# Shaping a minibinder against a bacterial VOC domain protein

The surface this binder covers is a patch of strands and neighbouring loops on a bacterial VOC domain-containing protein. It mixes aromatic rings, prolines and valines with several acidic side chains. The binder is a 66-residue helical miniprotein.

Target sequence: MERVTGIGGVFFRAKDPQALGRWYAEHLGVTEVPTSYGGAAWEQEAGVTVFAPFPADSDYFRRPEQQWAINFRVRDLDAMVAQLRGADIEVQVHDEVYPNGRFAELVDPEGTPIQLWEPMEPSVTD

Starting binder: GRKPTEAQVLRAFRKGKQQLREIYEREYGGRKNLDDELQVAIAFLLSVFQYKYPQFADQLEEVAAQ

Structure prediction before any mutation:
């Protein structure tokens, strides 16, 4: 049985796509869309992705019209937060260290919410 | 240490699941759709455990559904 193998793209509207693309590349390391057919696209590291539909009346989303939320995996959340704050970007780090990892939230220059996730290594010893 | 047993892995997952429930009830108790948010948190935990212990993926999924 044929299956999809992953998410090949994320597309969204922007007031200034060129500036926003540069912002994501500069601060989050998401490679900008190539300007030529031979250019390299963003290549993610392997890892787990949660794909979860919510009920239509869910209040999980920060804005009522929001249909999608994006969560980026990071290898070292403290380092990423330090970089972002060093660039005067406000980042809210969740106070709790959850069993599934650590989380932080920020907003891109156009108001789009972004969540960052550092997965926790499971510990099975008591 | 030694490789963890299925029982050890499932116990650790159950513990994490219960910790998430306690945190969410403490932090977000009374919110509409709390169960939906908790389900997503458990899905993150499940994905981390299944990635590290793919040999127990079915058993982990069963425990996640409990």
């Amino acid at each position: 049985m044929e299956r999809v193998t992953g998410i090949g793209g994320v597309f969204f509207r922007a007031k200034d796509p060129q500036a926003l693309g540069r912002w994501y590349a500069e601060h989050l390391g998401v490679t900008e869309v190539p300007t030529s057919y031979g250019g390299a696209a963003w290549e993610q590291e392997a890892g787990v992705t949660v794909f979860a539909p919510f009920p239509a009346d869910s209040d999980y989303f920060r804005r009522p019209e929001q249909q999608w939320a994006i969560n980026f995996r990071v290898r070292d959340l403290d380092a990423m937060v330090a970089q972002l704050r060093g660039a005067d970007i406000e980042v809210q780090v969740h106070d709790e260290v959850y069993p599934n990892g650590r989380f932080a939230e920020l907003v891109d220059p156009e108001g789009t919410p972004i969540q960052l996730w550092e997965p926790m290594e499971p510990s099975v010893t008591d | 240490g030694r490789k963890p047993t299925e029982a050890q892995v499932l116990r650790a997952f159950r513990k994490g699941k219960q910790q998430l429930r306690e945190i969410y009830e403490r932090e977000y108790g009374g919110r509409k759709n709390l169960d939906d948010e908790l389900q997503v948190a458990i899905a993150f935990l499940l994905s981390v455990f299944q990635y590290k212990y793919p040999q127990f993926a079915d058993q982990l999924e069963e425990v996640a559904a409990q």

Every structure and every effect on binding described here is predicted by computation, not measured. Each step makes one or more substitutions in the best design so far and is judged against it.

## Step 1: V9T+K32R+S47K

These substitutions fall in the binder's first helix, connecting loop and second helix, respectively. The starting design has no reliable docked position, so the old residues have no assignable partners.

The variant's predicted engagement with the target fades, and it is dropped. It too lacks a dependable pose, leaving no contacts to explain the loss.

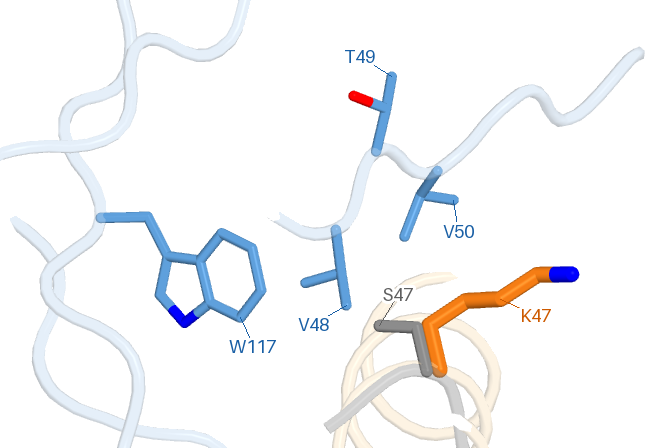
S47K beside target Val48, Thr49, Val50 and Trp117, with the old side chain gray, the new one orange and target residues blue. Each close-up shows one of several predicted models, with close polar atoms joined by dashes; the description keeps to bonds found in a majority of the models.

## Step 2: K32D+A41V+Y53M

Binder Lys32 reverses its charge, Ala41 in the second helix grows, and Tyr53 just beyond that helix loses its ring. None has a known contact.

Under this variant, interaction with the target is predicted to be disfavoured. Docking remains uncertain, and the three effects cannot be separated. All are discarded.

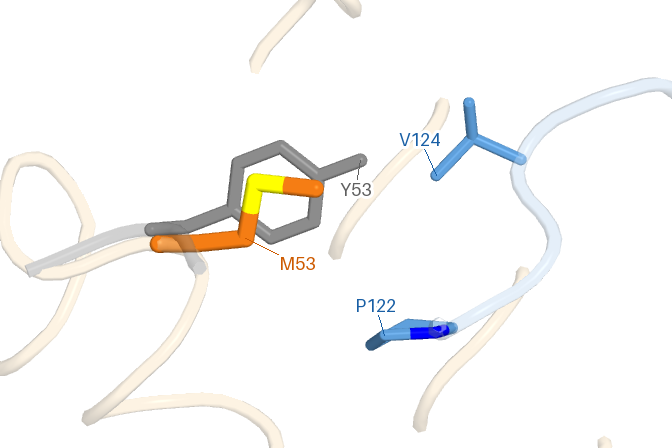
Y53M with target Pro122 and Val124.

## Step 3: R31F

Binder Arg31, a loop residue without an established partner, trades its positive charge for an aromatic ring.

In comparison to the best design so far, the binder carrying R31F shows essentially no change in predicted affinity. No clear binding mode emerges, and arginine stays.

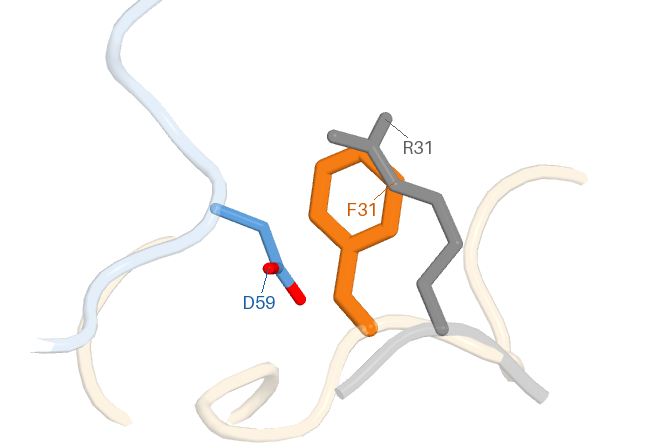
R31F with target Asp59.

## Step 4: L45Q

Binder Leu45, in the second helix and also without assigned contacts, becomes a polar glutamine.

Against the target, L45Q makes for a virtually unchanged binder in the prediction. Leucine is retained, though with the complex unresolved this says little about the position's needs.

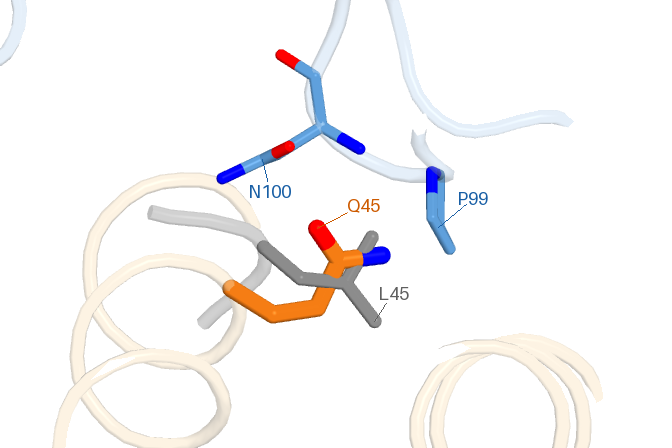
L45Q with target Pro99 and Asn100.

## Step 5: Y51L

Binder Tyr51, late in the second helix, gives way to a smaller aliphatic side chain. What the tyrosine touches is unknown.

Seemingly, the variant's computed affinity is about the same as that of the best design so far. Its placement is still unsettled, and the substitution is not kept.

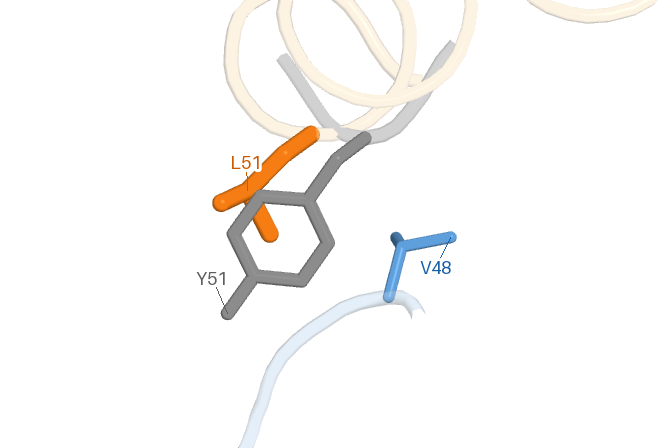
Y51L with target Val48.

## Step 6: L20A

Binder Leu20, in the first helix with no partner yet identified, is trimmed to a methyl group.

The variant's modelled engagement with the target weakens, so leucine stays. Lost hydrophobic surface could matter to either folding or binding, but there is no trustworthy pose to tell which.

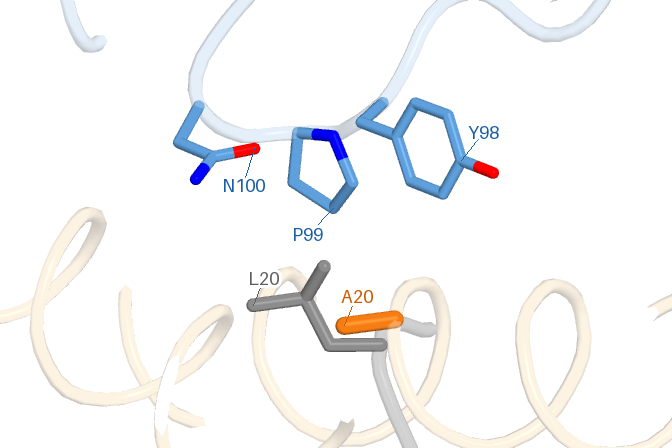
L20A with target Tyr98, Pro99 and Asn100.

## Step 7: N33H+D36E+F44M

Binder Asn33 lies in the connecting loop, and Asp36 and Phe44 lie in the second helix. Their contacts are likewise undetermined.

With these substitutions, interaction is predicted to be favoured, and all three carry forward. A credible pose now appears. His33 rests against target Pro55 and Asp57, hydrogen bonding to the latter, while Glu36 also meets Pro55. Met44 nestles among target Val50, Asn100, Phe103 and Trp117.

Flexible methionine may fit this largely hydrophobic spot more easily than a rigid ring, with histidine supplying a polar anchor. None is tested alone, so the credit is shared.

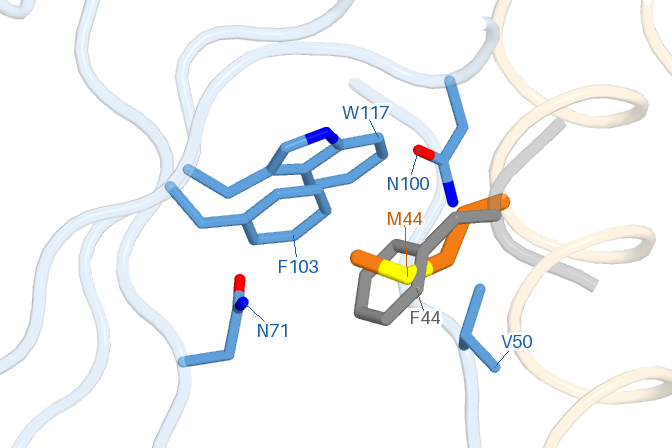
F44M with target Val50, Asn71, Asn100, Phe103 and Trp117.

## Step 8: E27L

Binder Glu27, near the end of the first helix, sits close to target Glu96, which is also negative.

Compared with the best design so far, the binder carrying E27L gains predicted affinity, and the substitution is kept. Leu27 lies against Glu96, and the backbone of binder Lys32 picks up a hydrogen bond to target Asp59. The likely benefit is that charge repulsion gives way to neutral packing.

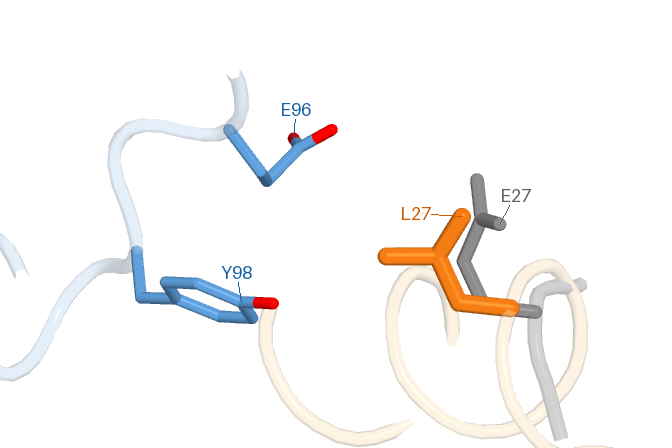
E27L with target Glu96 and Tyr98.

## Step 9: F49W

Binder Phe49, in the second helix, leans on Pro122 in the target's C-terminal tail. Tryptophan offers a larger ring system.

F49W makes for a better predicted binder and is adopted. Trp49 covers Pro122 and also reaches target Val124. That broader nonpolar contact probably outweighs two losses elsewhere: binder Gln19 leaves target Pro99, and the Lys32 backbone bond to Asp59 disappears.

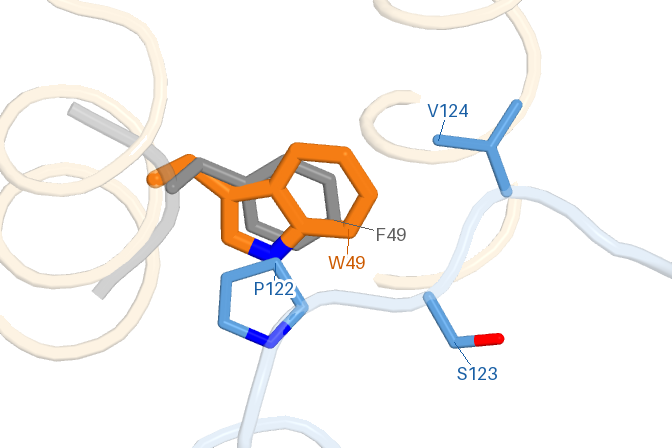
F49W with target Pro122, Ser123 and Val124.

## Step 10: L20F

Binder Leu20, now seen resting on target Tyr98 and Pro99, becomes phenylalanine.

The variant's computed affinity appears lower than that of the best design so far, so leucine remains. Phe20 keeps both partners and adds target Asn100, but Asn100 loses its hydrogen bond to the binder's Ala41 backbone and its contact with Met44. Binder Glu37 also trades packing on target Tyr60 for hydrogen bonds to Ser58 and the Asp59 backbone.

The ring may be crowding the second helix out of place. Since alanine also fared worse, an intermediate size seems to suit this position.

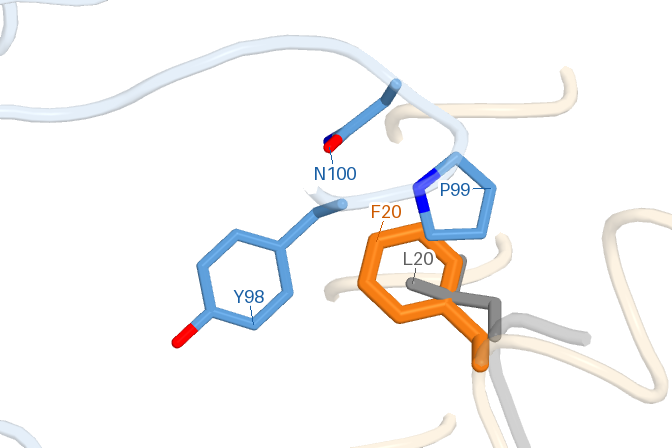
L20F with target Tyr98, Pro99 and Asn100.

## Step 11: V9L

Binder Val9, early in the first helix, only grazes target Val124. Leucine is one carbon larger.

The variant's predicted engagement remains about steady, and valine is kept. Leu9 does make fuller contact with Val124, but extra packing at this edge of the interface apparently adds little.

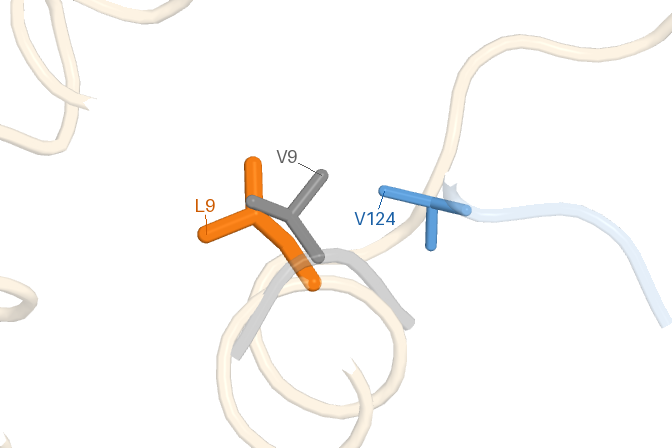
V9L with target Val124.

## Step 12: S47G

Binder Ser47, in the second helix, presses against target Val48. Glycine removes the side chain altogether.

Under S47G, interaction is predicted to be favoured, and the substitution carries forward. The glycine hardly brushes target Val48, while the Lys32 backbone bond to Asp59 returns. Glycine usually destabilises a helix, but here it may let the surfaces settle together and avoid placing a hydroxyl against a nonpolar group.

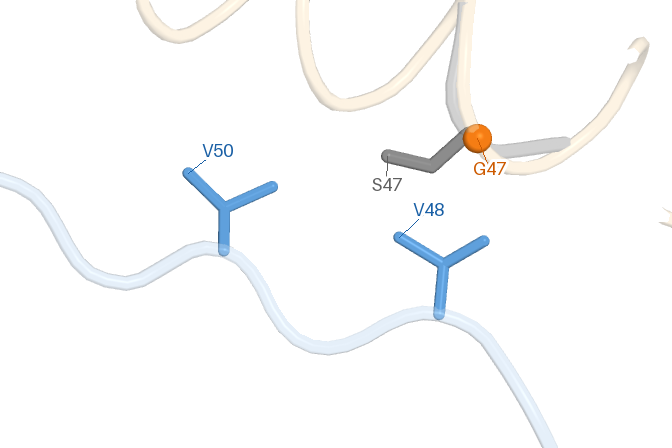
S47G with target Val48 and Val50.

## Step 13: G16L+V48E+Y51R

In the first helix, binder Gly16 just skims target Pro99. In the second, binder Val48 contacts target Trp117 and Pro122, and Tyr51 lightly touches target Ala46.

Relative to the best design so far, this binder shows a gain in predicted affinity, and all three substitutions are kept. Leu16 sits on Pro99. Glu48 lies against target Val48, Pro119 and Pro122, and Arg51 against target Gly47 and Val48. Target Val50 exchanges its contact with binder Met44 for one with Val40.

Leucine plausibly fills a gap and steadies its helix. The charged residues seem to pack through their long carbon stems, as neither makes a salt bridge to the target. Their individual contributions are unknown.

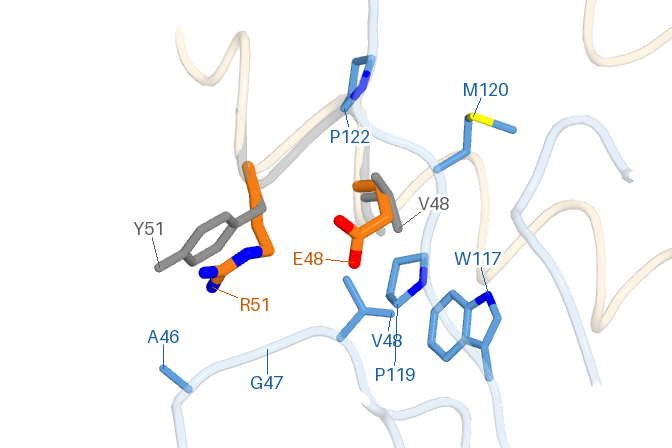
V48E and Y51R with target Ala46, Gly47, Val48, Trp117, Pro119, Met120 and Pro122.

## Step 14: H33T+V40L+G47I

Binder His33 contacts target Pro55 and hydrogen bonds to Asp57. Binder Val40 sits on target Val50 and Phe54, while binder Gly47 scarcely reaches target Val48.

Together these make for a much worse predicted binder and are rejected. Thr33 loses Asp57, instead touching Pro55 and Ser58 and bonding to the Asp59 backbone. Leu40 keeps the same partners, and Ile47 presses on target Val48. Three contacts vanish elsewhere: binder Leu20 with target Asn100, Leu27 with Tyr98, and Ala43 with Val50.

Added bulk may wedge the binder away, consistent with step 12, but the lost histidine bond could matter too.

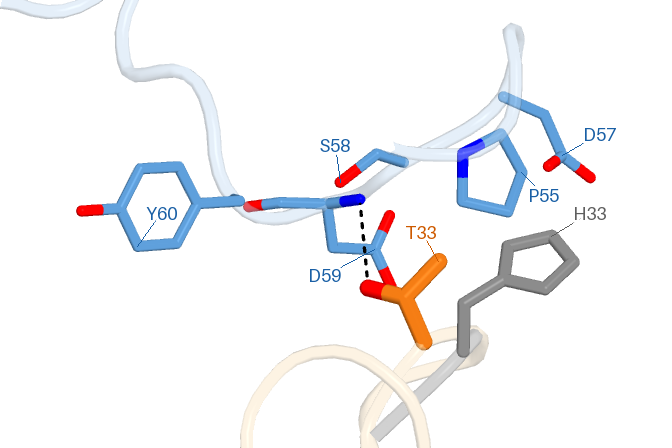
H33T with target Pro55, Asp57, Ser58, Asp59 and Tyr60.

## Step 15: Q8Y+I23N+E37Y

In the first helix, binder Gln8 grazes target Val124, and Ile23 spans target Glu96, Tyr98 and Pro99. In the second, Glu37 lies against target Phe54 and Tyr60.

The variant's computed affinity is far lower than that of the best design so far, and it is discarded. Tyr8 still makes only glancing contact. Asn23 replaces isoleucine's packing with a hydrogen bond to Glu96. Tyr37 stays on Tyr60 and bonds to Asp59 and to the backbone of both residues, but leaves Phe54, which binder Glu36 now touches. Binder Lys32 loses its packing and backbone bond with Asp59.

The new hydrogen bonds, which must compete with water, probably cannot repay the lost packing. No single substitution can be blamed.

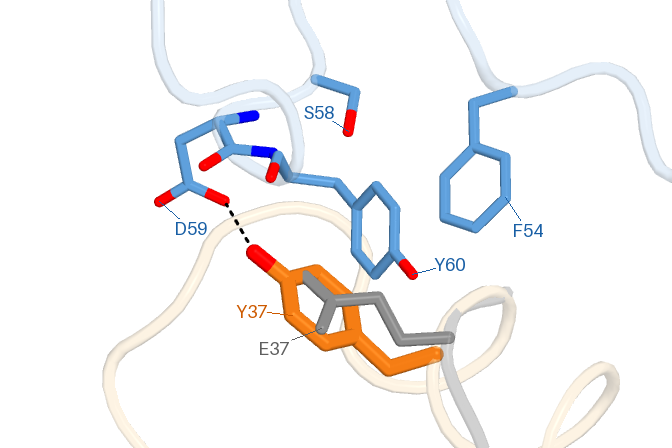
E37Y with target Phe54, Ser58, Asp59 and Tyr60.

## Step 16: W49L

Binder Trp49, which now extends across target Pro122, Ser123 and Val124, becomes leucine.

The variant's predicted engagement fades, so tryptophan stays. Leu49 reaches only Pro122, binder Glu48 and Lys52 stop packing against that proline, and Leu20 loses target Asn100. As in step 9, the broader side chain seems to hold the tail better.

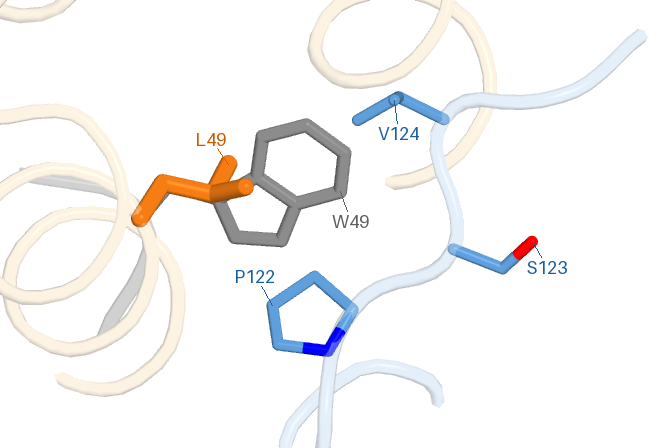
W49L with target Pro122, Ser123 and Val124.

## The resulting design

The overall best is the design from step 13, carrying G16L+E27L+N33H+D36E+F44M+S47G+V48E+F49W+Y51R. It is predicted to bind far better than the start, with a confidently modelled interface.

Final binder: GRKPTEAQVLRAFRKLKQQLREIYERLYGGRKHLDEELQVAIAMLLGEWQRKYPQFADQLEEVAAQ

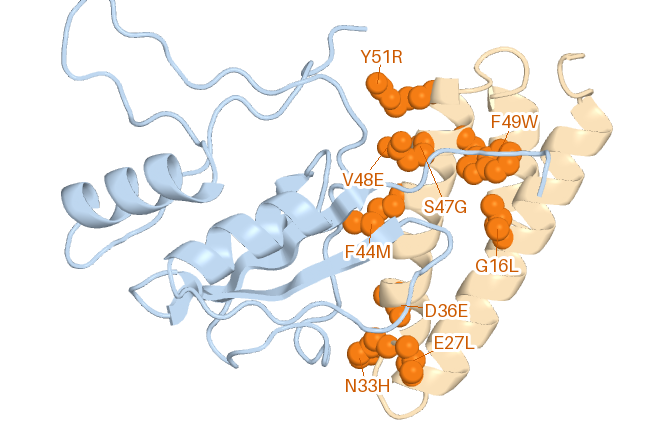
The whole final complex, with the target pale blue, the binder pale orange and side chains that differ from the start as orange spheres.

## What this target wants from a binder

The predictions favour aliphatic side chains at binder positions 16, 20, 23 and 27, covering target Glu96, Tyr98 and Pro99. On the second helix, they favour glycine at 47 and a broad tryptophan at 49 against the target's tail. Methionine at 44, against target Phe103 and Trp117, and long side chains at 48 and 51 also fit, though these are supported only in combinations.

Polar partners suit the target's acidic residues. In the final model, binder Arg26, Lys32 and Lys52 form salt bridges with target Glu96, Asp57 and Glu121, respectively, while His33 hydrogen bonds to Asp57.

The predictions argue against a negative charge at 27, alanine or phenylalanine at 20, and shrinking 49. More tentatively, they discourage bulk at 47 and trading the packing at 23 and 37 for hydrogen bonds.